Side-chain swaps in a nanobody designed against a putative acyl carrier protein

The target was a putative acyl carrier protein (ACP) from Actinomycetes, possibly one domain of a longer chain.

Target sequence: MSSFTLEDLRAIMRDSIGVDESVDLTGAQADTDFGTLGYDSLAVLELAGRIQRMHGIPLADDDLLTASTPREVVALVNRHTTEAGI

Starting nanobody (VHH): DVQLVESGGGLVQPGGSLRLSCAYSGSFSDHDLMDWYRQAPGKERELVAGILIRRARPADSTNYADSVKGRFTISRDSAKNTVYLQMNSLKPEDTAVYYCNALVEVRGEYYNYWGQGTQVTVSS

The two are predicted to dock like this:
């Protein structure tokens, strides 16, 4: 099964909560928390809900959703794929 | 090649304690999420505890299954590339094979590596 990537995340963000031109998730931005990138907790929850609807992953219910960087979210999505594949 | 080796399982009386270890052949600075799962006979494997290793932050983030909260603690020692599961107040229903899992990112793709498991038996 193909992994979920930072490019996948950016595309979903663009289609759901919006992506400012300055947010490309490359380099250090992937390790920058969403708040510093300009997104509040409601935006992160909306993003998690969109990912959940698209992939069937219960991300919005994940205790680690307080993970607060794009790379951490990507890791959590892939963890849920592991759980589903058990 | 990534290898995970669990140790520390055994037979223990109810109310006792055990500490499981998972030695990781790679480096934690590479990634990111290490989990403990368990599987009892005839049951599906279930997540017990996870640790999200935070590269640029002061503390890792951890989570636990409801059935073990307050009794189990996941931790790590980066110098030894080892993840621990401290299991206190053990109950017969904790009897299972415990597996370590590493979710490893390589060039944008995620791969799961599993240990062979260690048996924990809680019985009088």

The site centred on the target's helical stretch from R71 to E83, flanked by loop residues including S3, D63 and L64. Residues are numbered sequentially along each chain, without an antibody numbering scheme. All structures and binding effects were computed, not measured, and may be mistaken. Each mutant was made from and compared with the template, the best design up to that point.

1. Following L33F in CDR1, the complex was predicted to be more stable. The leucine had touched only target R79, whereas the phenylalanine also reached L64, A75 and L76. Its larger ring probably covered this hydrophobic patch more fully. The mutant became the template.

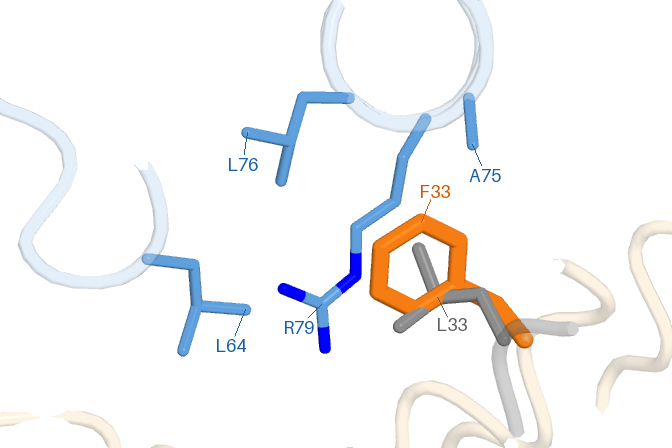
L33F beside target L64, A75, L76 and R79, with the old side chain gray, the new one orange and target residues blue. The close-ups each come from a single predicted structure, whose polar contacts are dashed; a bond that most other predictions lack is treated as absent in the text.

2. For H31K/F33L/A56D, binding was expected to be far weaker than the template's, and no reliable binding geometry emerged. In CDR1, H31 had hydrogen-bonded to target D31 and rested against R71, which might repel a lysine, while F33L removed the ring. A56 in CDR2 had made no consistent contact. The effects could not be separated.

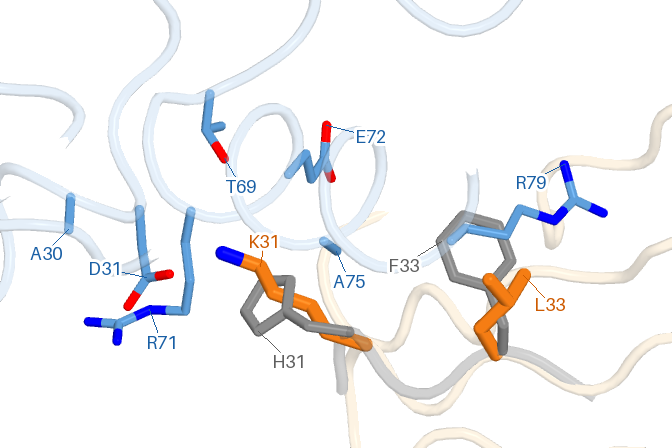
H31K and F33L, overlaid on the template's pose, near target D31, R71, A75 and R79.

3. In H31F/L52I/Y110R, the modelled interaction was greatly weakened, leaving the binder's placement uncertain. Phenylalanine could not supply H31's hydrogen bond, and isoleucine reshaped a CDR2 side chain that had lain against target E72. In CDR3, a flexible cation replaced the tyrosine resting on target A75 and N78. Any of these could have contributed.

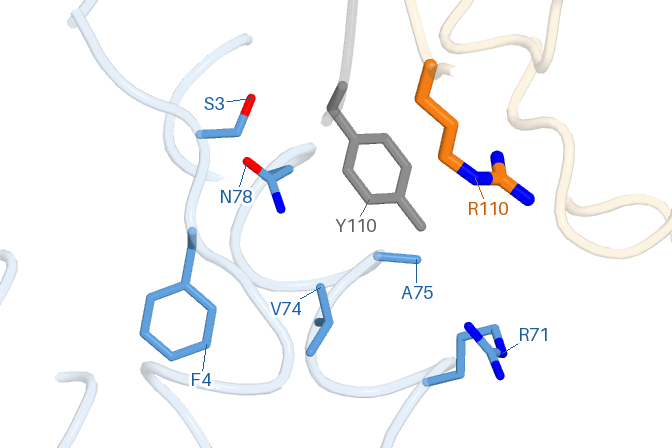
Y110R, overlaid on the template's pose, near target S3, V74, A75 and N78.

4. D35G/L103F left the predicted hold on the target much looser, with no dependable pose. Both original residues had engaged target R79: D35 in CDR1 through a salt bridge, and L103 in CDR3 through packing that extended to N78. Glycine removed the charge partner, and phenylalanine may have crowded the arginine.

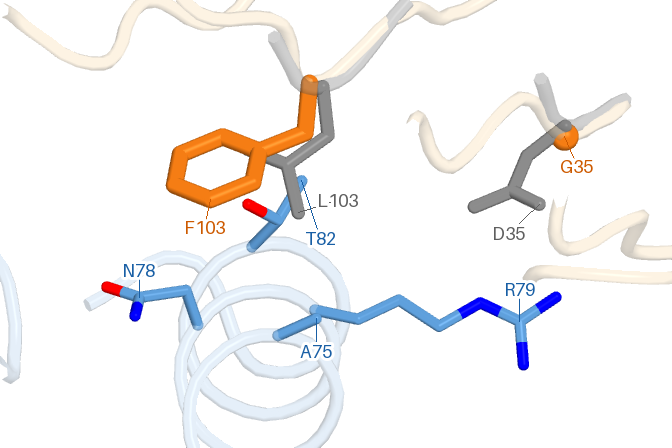
D35G and L103F, overlaid on the template's pose, near target N78 and R79.

5. When introduced together, D35M/L103R/Y110N severely impaired computed binding, and the binder could not be placed with confidence. Methionine could not form the salt bridge to target R79, and L103R put a like charge beside that residue, a plausibly costly combination. Asparagine also offered target A75 and N78 less surface than tyrosine had.

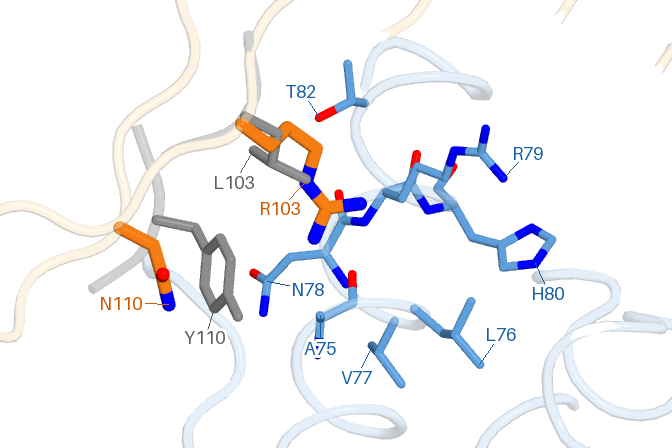
L103R and Y110N, overlaid on the template's pose, near target A75, N78, R79 and T82.

6. The predicted consequence of F33H/R54L/L103P was a large loss in complex formation, without a credible pose. Histidine offered the hydrophobic patch a smaller, more polar ring, and leucine could not maintain the salt bridge from CDR2 R54 to target E72. Proline may also have distorted the backbone at the start of CDR3.

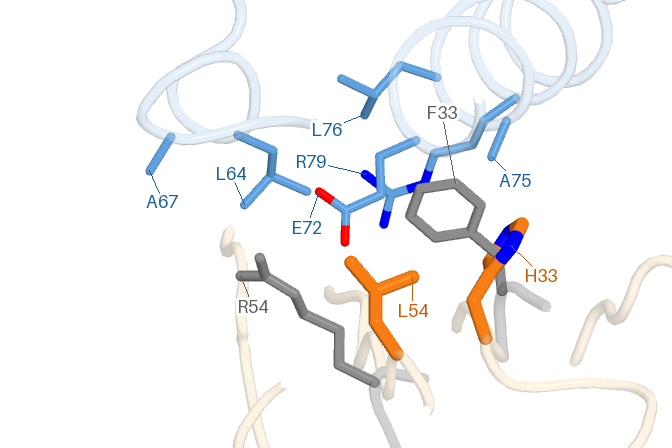
F33H and R54L, overlaid on the template's pose, near target L64, E72, L76 and R79.

7. Following F33R/R54A/Y110H, the modelled complex was far less stable and its geometry unresolved. Arginine brought charge to a position facing target leucines and R79, a likely mismatch. Alanine removed the salt bridge to target E72, and histidine shrank the ring that had covered A75 and N78.

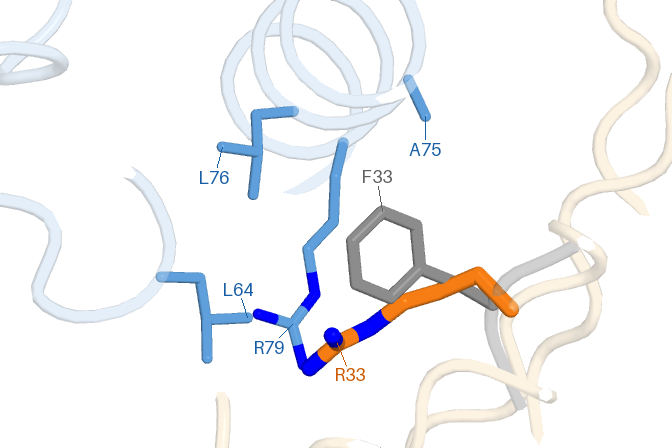
F33R, overlaid on the template's pose, near target L64, A75, L76 and R79.

8. For H31Y/D35E/G50L, expected binding fell far below the template's, and no arrangement was trustworthy. Tyrosine replaced the histidine bonded to target D31. D35E kept its charge but lengthened the partner of target R79, while G50L added bulk where CDR2 had only grazed that arginine. Crowding around R79 was one possible cause.

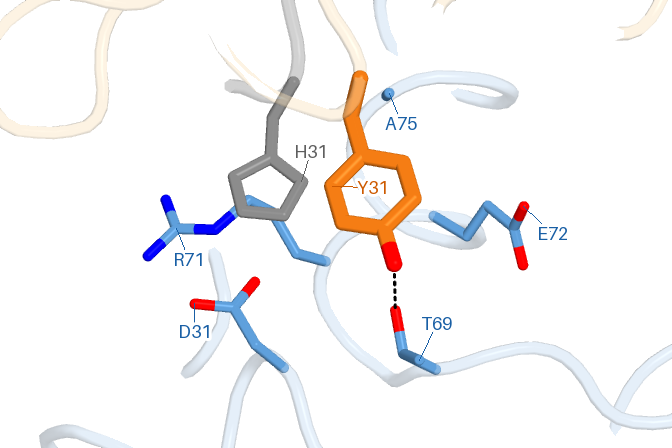
H31Y near target D31, T69, R71, E72 and A75.

9. In F33L/L103V/G108T, the predicted interaction was weakened. L33 kept target A75, L76 and R79 but lost L64, and V103 kept R79 but lost N78. CDR3 position 108, previously brushing target F4 and T5, now brushed only T5. Binder E105 gained a salt bridge to R71, and N112 a hydrogen bond to the N78 backbone, but these apparently did not offset the reduced packing.

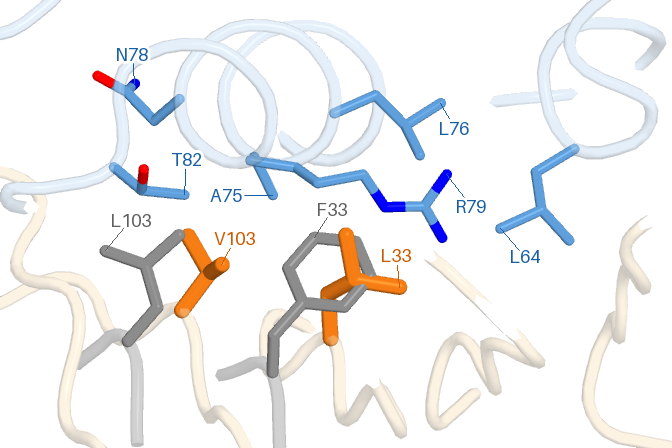
F33L and L103V near target L64, A75, L76, N78 and R79.

10. Y110Q left the computed hold much looser, with no convincing pose. The tyrosine had packed against target A75 and N78 and hydrogen-bonded through its backbone to S3. Because glutamine has the same backbone groups, this single swap suggested that the ring mattered, perhaps also by positioning CDR3 for that bond.

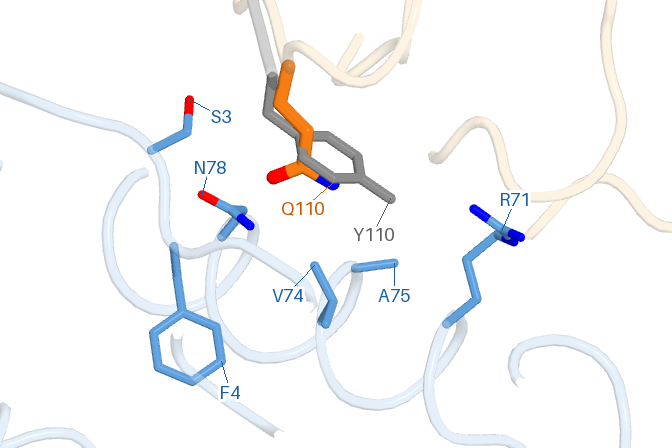
Y110Q, overlaid on the template's pose, near target S3, V74, A75 and N78.

11. Introduced alone, F33V severely impaired predicted binding and left the pose in doubt. Valine is hydrophobic, but it was probably too short to span target L64, A75, L76 and R79 as the ring had. With mutant 1, this gave a preference at position 33 that followed size: phenylalanine, then leucine, then valine.

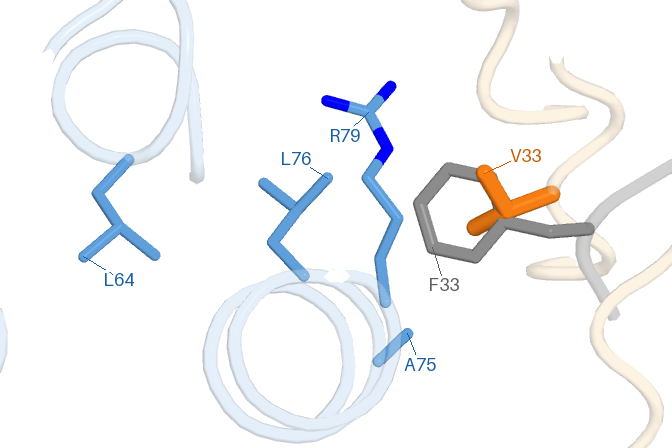
F33V near target L64, A75, L76 and R79.

12. D35Y/R54K/E109T brought a large computed loss in complex formation, and no pose could be relied on. Tyrosine put a bulky, neutral ring in place of the acid paired with target R79. Lysine kept the charge facing E72 but had less reach than arginine, and threonine shortened the CDR3 side chain bonded to target S3. No single swap could be blamed.

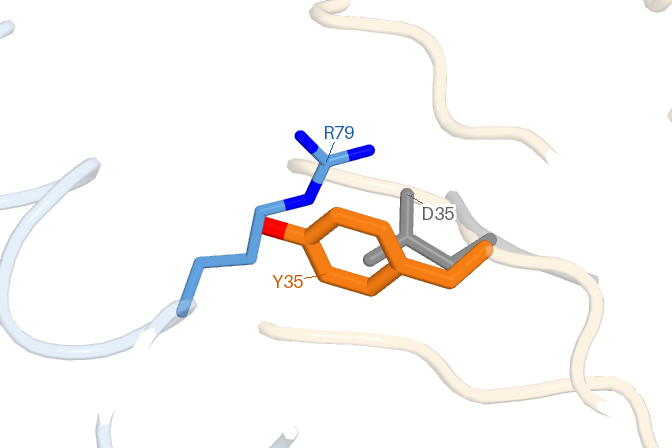
D35Y, overlaid on the template's pose, near target R79.

13. Following H31Y/E109Q, the complex was predicted to be more stable. Y31 made no persistent contact, giving up the histidine's interactions with target D31 and R71. Q109 kept the hydrogen bond to target S3 and added one to its backbone, and binder R54 gained one to the A67 backbone. Neither swap could be credited alone, but H31's contacts appeared dispensable, which pointed toward D35E or G50L in mutant 8. This mutant became the template.

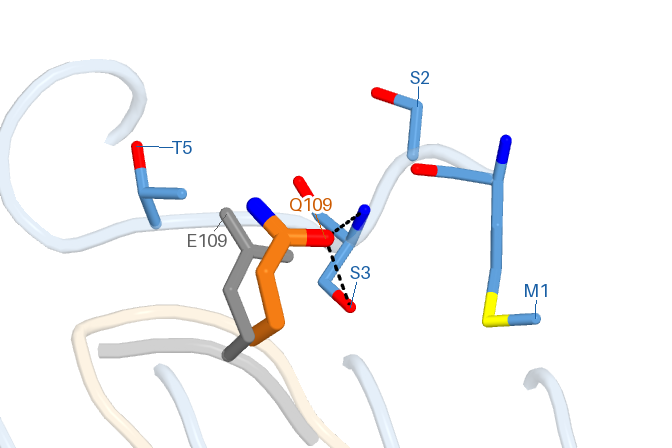
E109Q near target M1, S2, S3 and T5.

14. For L52Y/L103D, binding was expected to be far weaker than the template's, and the binder's position was undetermined. Tyrosine may have been too large for the space leucine had occupied against target E72. Aspartate, although opposite in charge to target R79, removed the nonpolar surface that had rested on it and on N78.

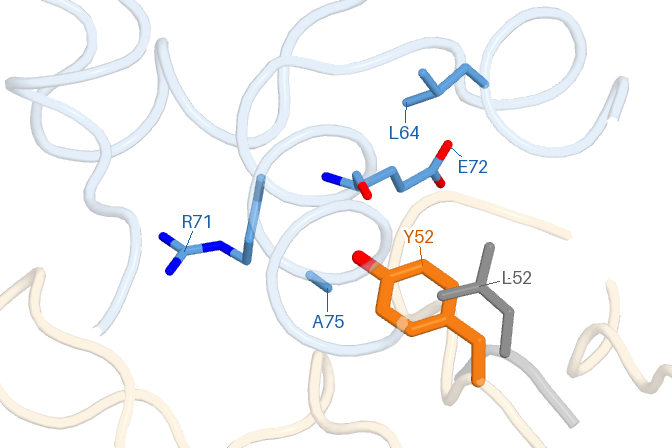
L52Y near target L64, R71, E72 and A75.

15. In F33L/Q109E, the modelled interaction was weakened. E109 retained both hydrogen bonds to target S3, whereas L33 again fell short of L64, making it the likelier cause. Elsewhere, binder D32 lost contact with target A75, and framework Y37 and L47 with E83, while R54 gained packing against E72 and L103 against A75.

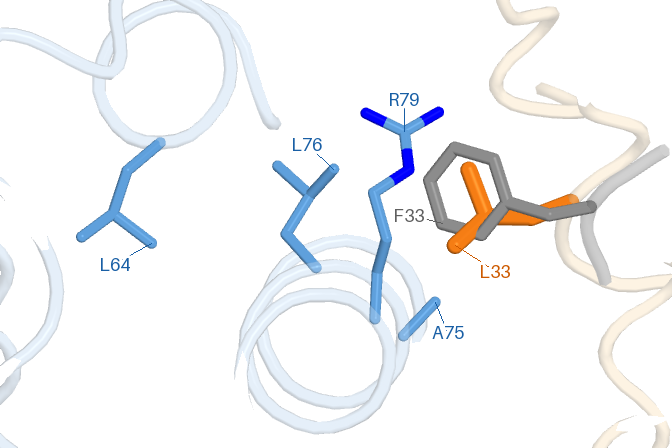
F33L near target L64, A75, L76 and R79.

16. F28L/A56N/Q109E left the predicted hold tighter. CDR1 position 28 made no lasting contact with either side chain, and position 56 only skimmed target D31 before and after. E109 kept a hydrogen bond to target S3 but lost the one to its backbone. These contacts did not explain the gain. The mutant became the template.

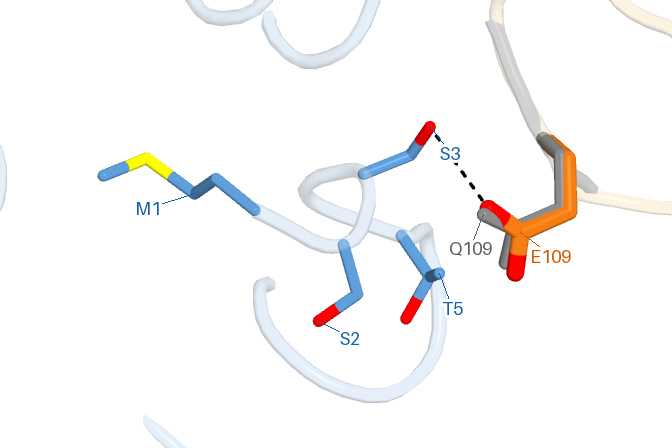
Q109E near target M1, S2, S3 and T5.

Mutant 16 was the best design overall. It differed from the start by F28L/H31Y/L33F/A56N and was predicted to bind far better, although its interface was modelled with only moderate confidence.

Final sequence: DVQLVESGGGLVQPGGSLRLSCAYSGSLSDYDFMDWYRQAPGKERELVAGILIRRNRPADSTNYADSVKGRFTISRDSAKNTVYLQMNSLKPEDTAVYYCNALVEVRGEYYNYWGQGTQVTVSS

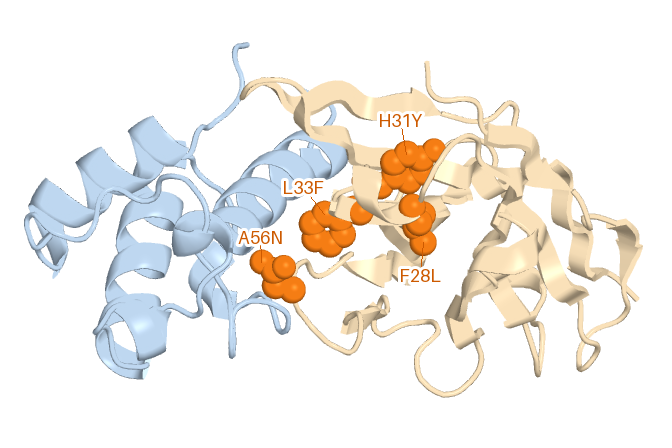
The final complex, with the target pale blue, the binder pale orange and side chains differing from the start as orange spheres.

For this target, the predictions most clearly favored two aromatic binder residues, each tested by single swaps: F33 over target L64, A75, L76 and R79, and Y110 against A75 and N78. They also favored surrounding target R79 with a short acid at binder position 35 and leucine at 103, and meeting target E72 with L52 and R54, though these positions were only changed in combination. Position 109 accepted glutamate or glutamine as a partner for target S3, and the improved designs needed no steady contact from 28 or 31. Binder R57, salt-bridged to target D33 and E72, and N63, hydrogen-bonded to D63 and R79, were never varied. The predictions argued against smaller aliphatic side chains at 33 and loss of the ring at 110 and, less directly, against removing either salt bridge at 35 and 54 or adding bulk or positive charge beside target R79.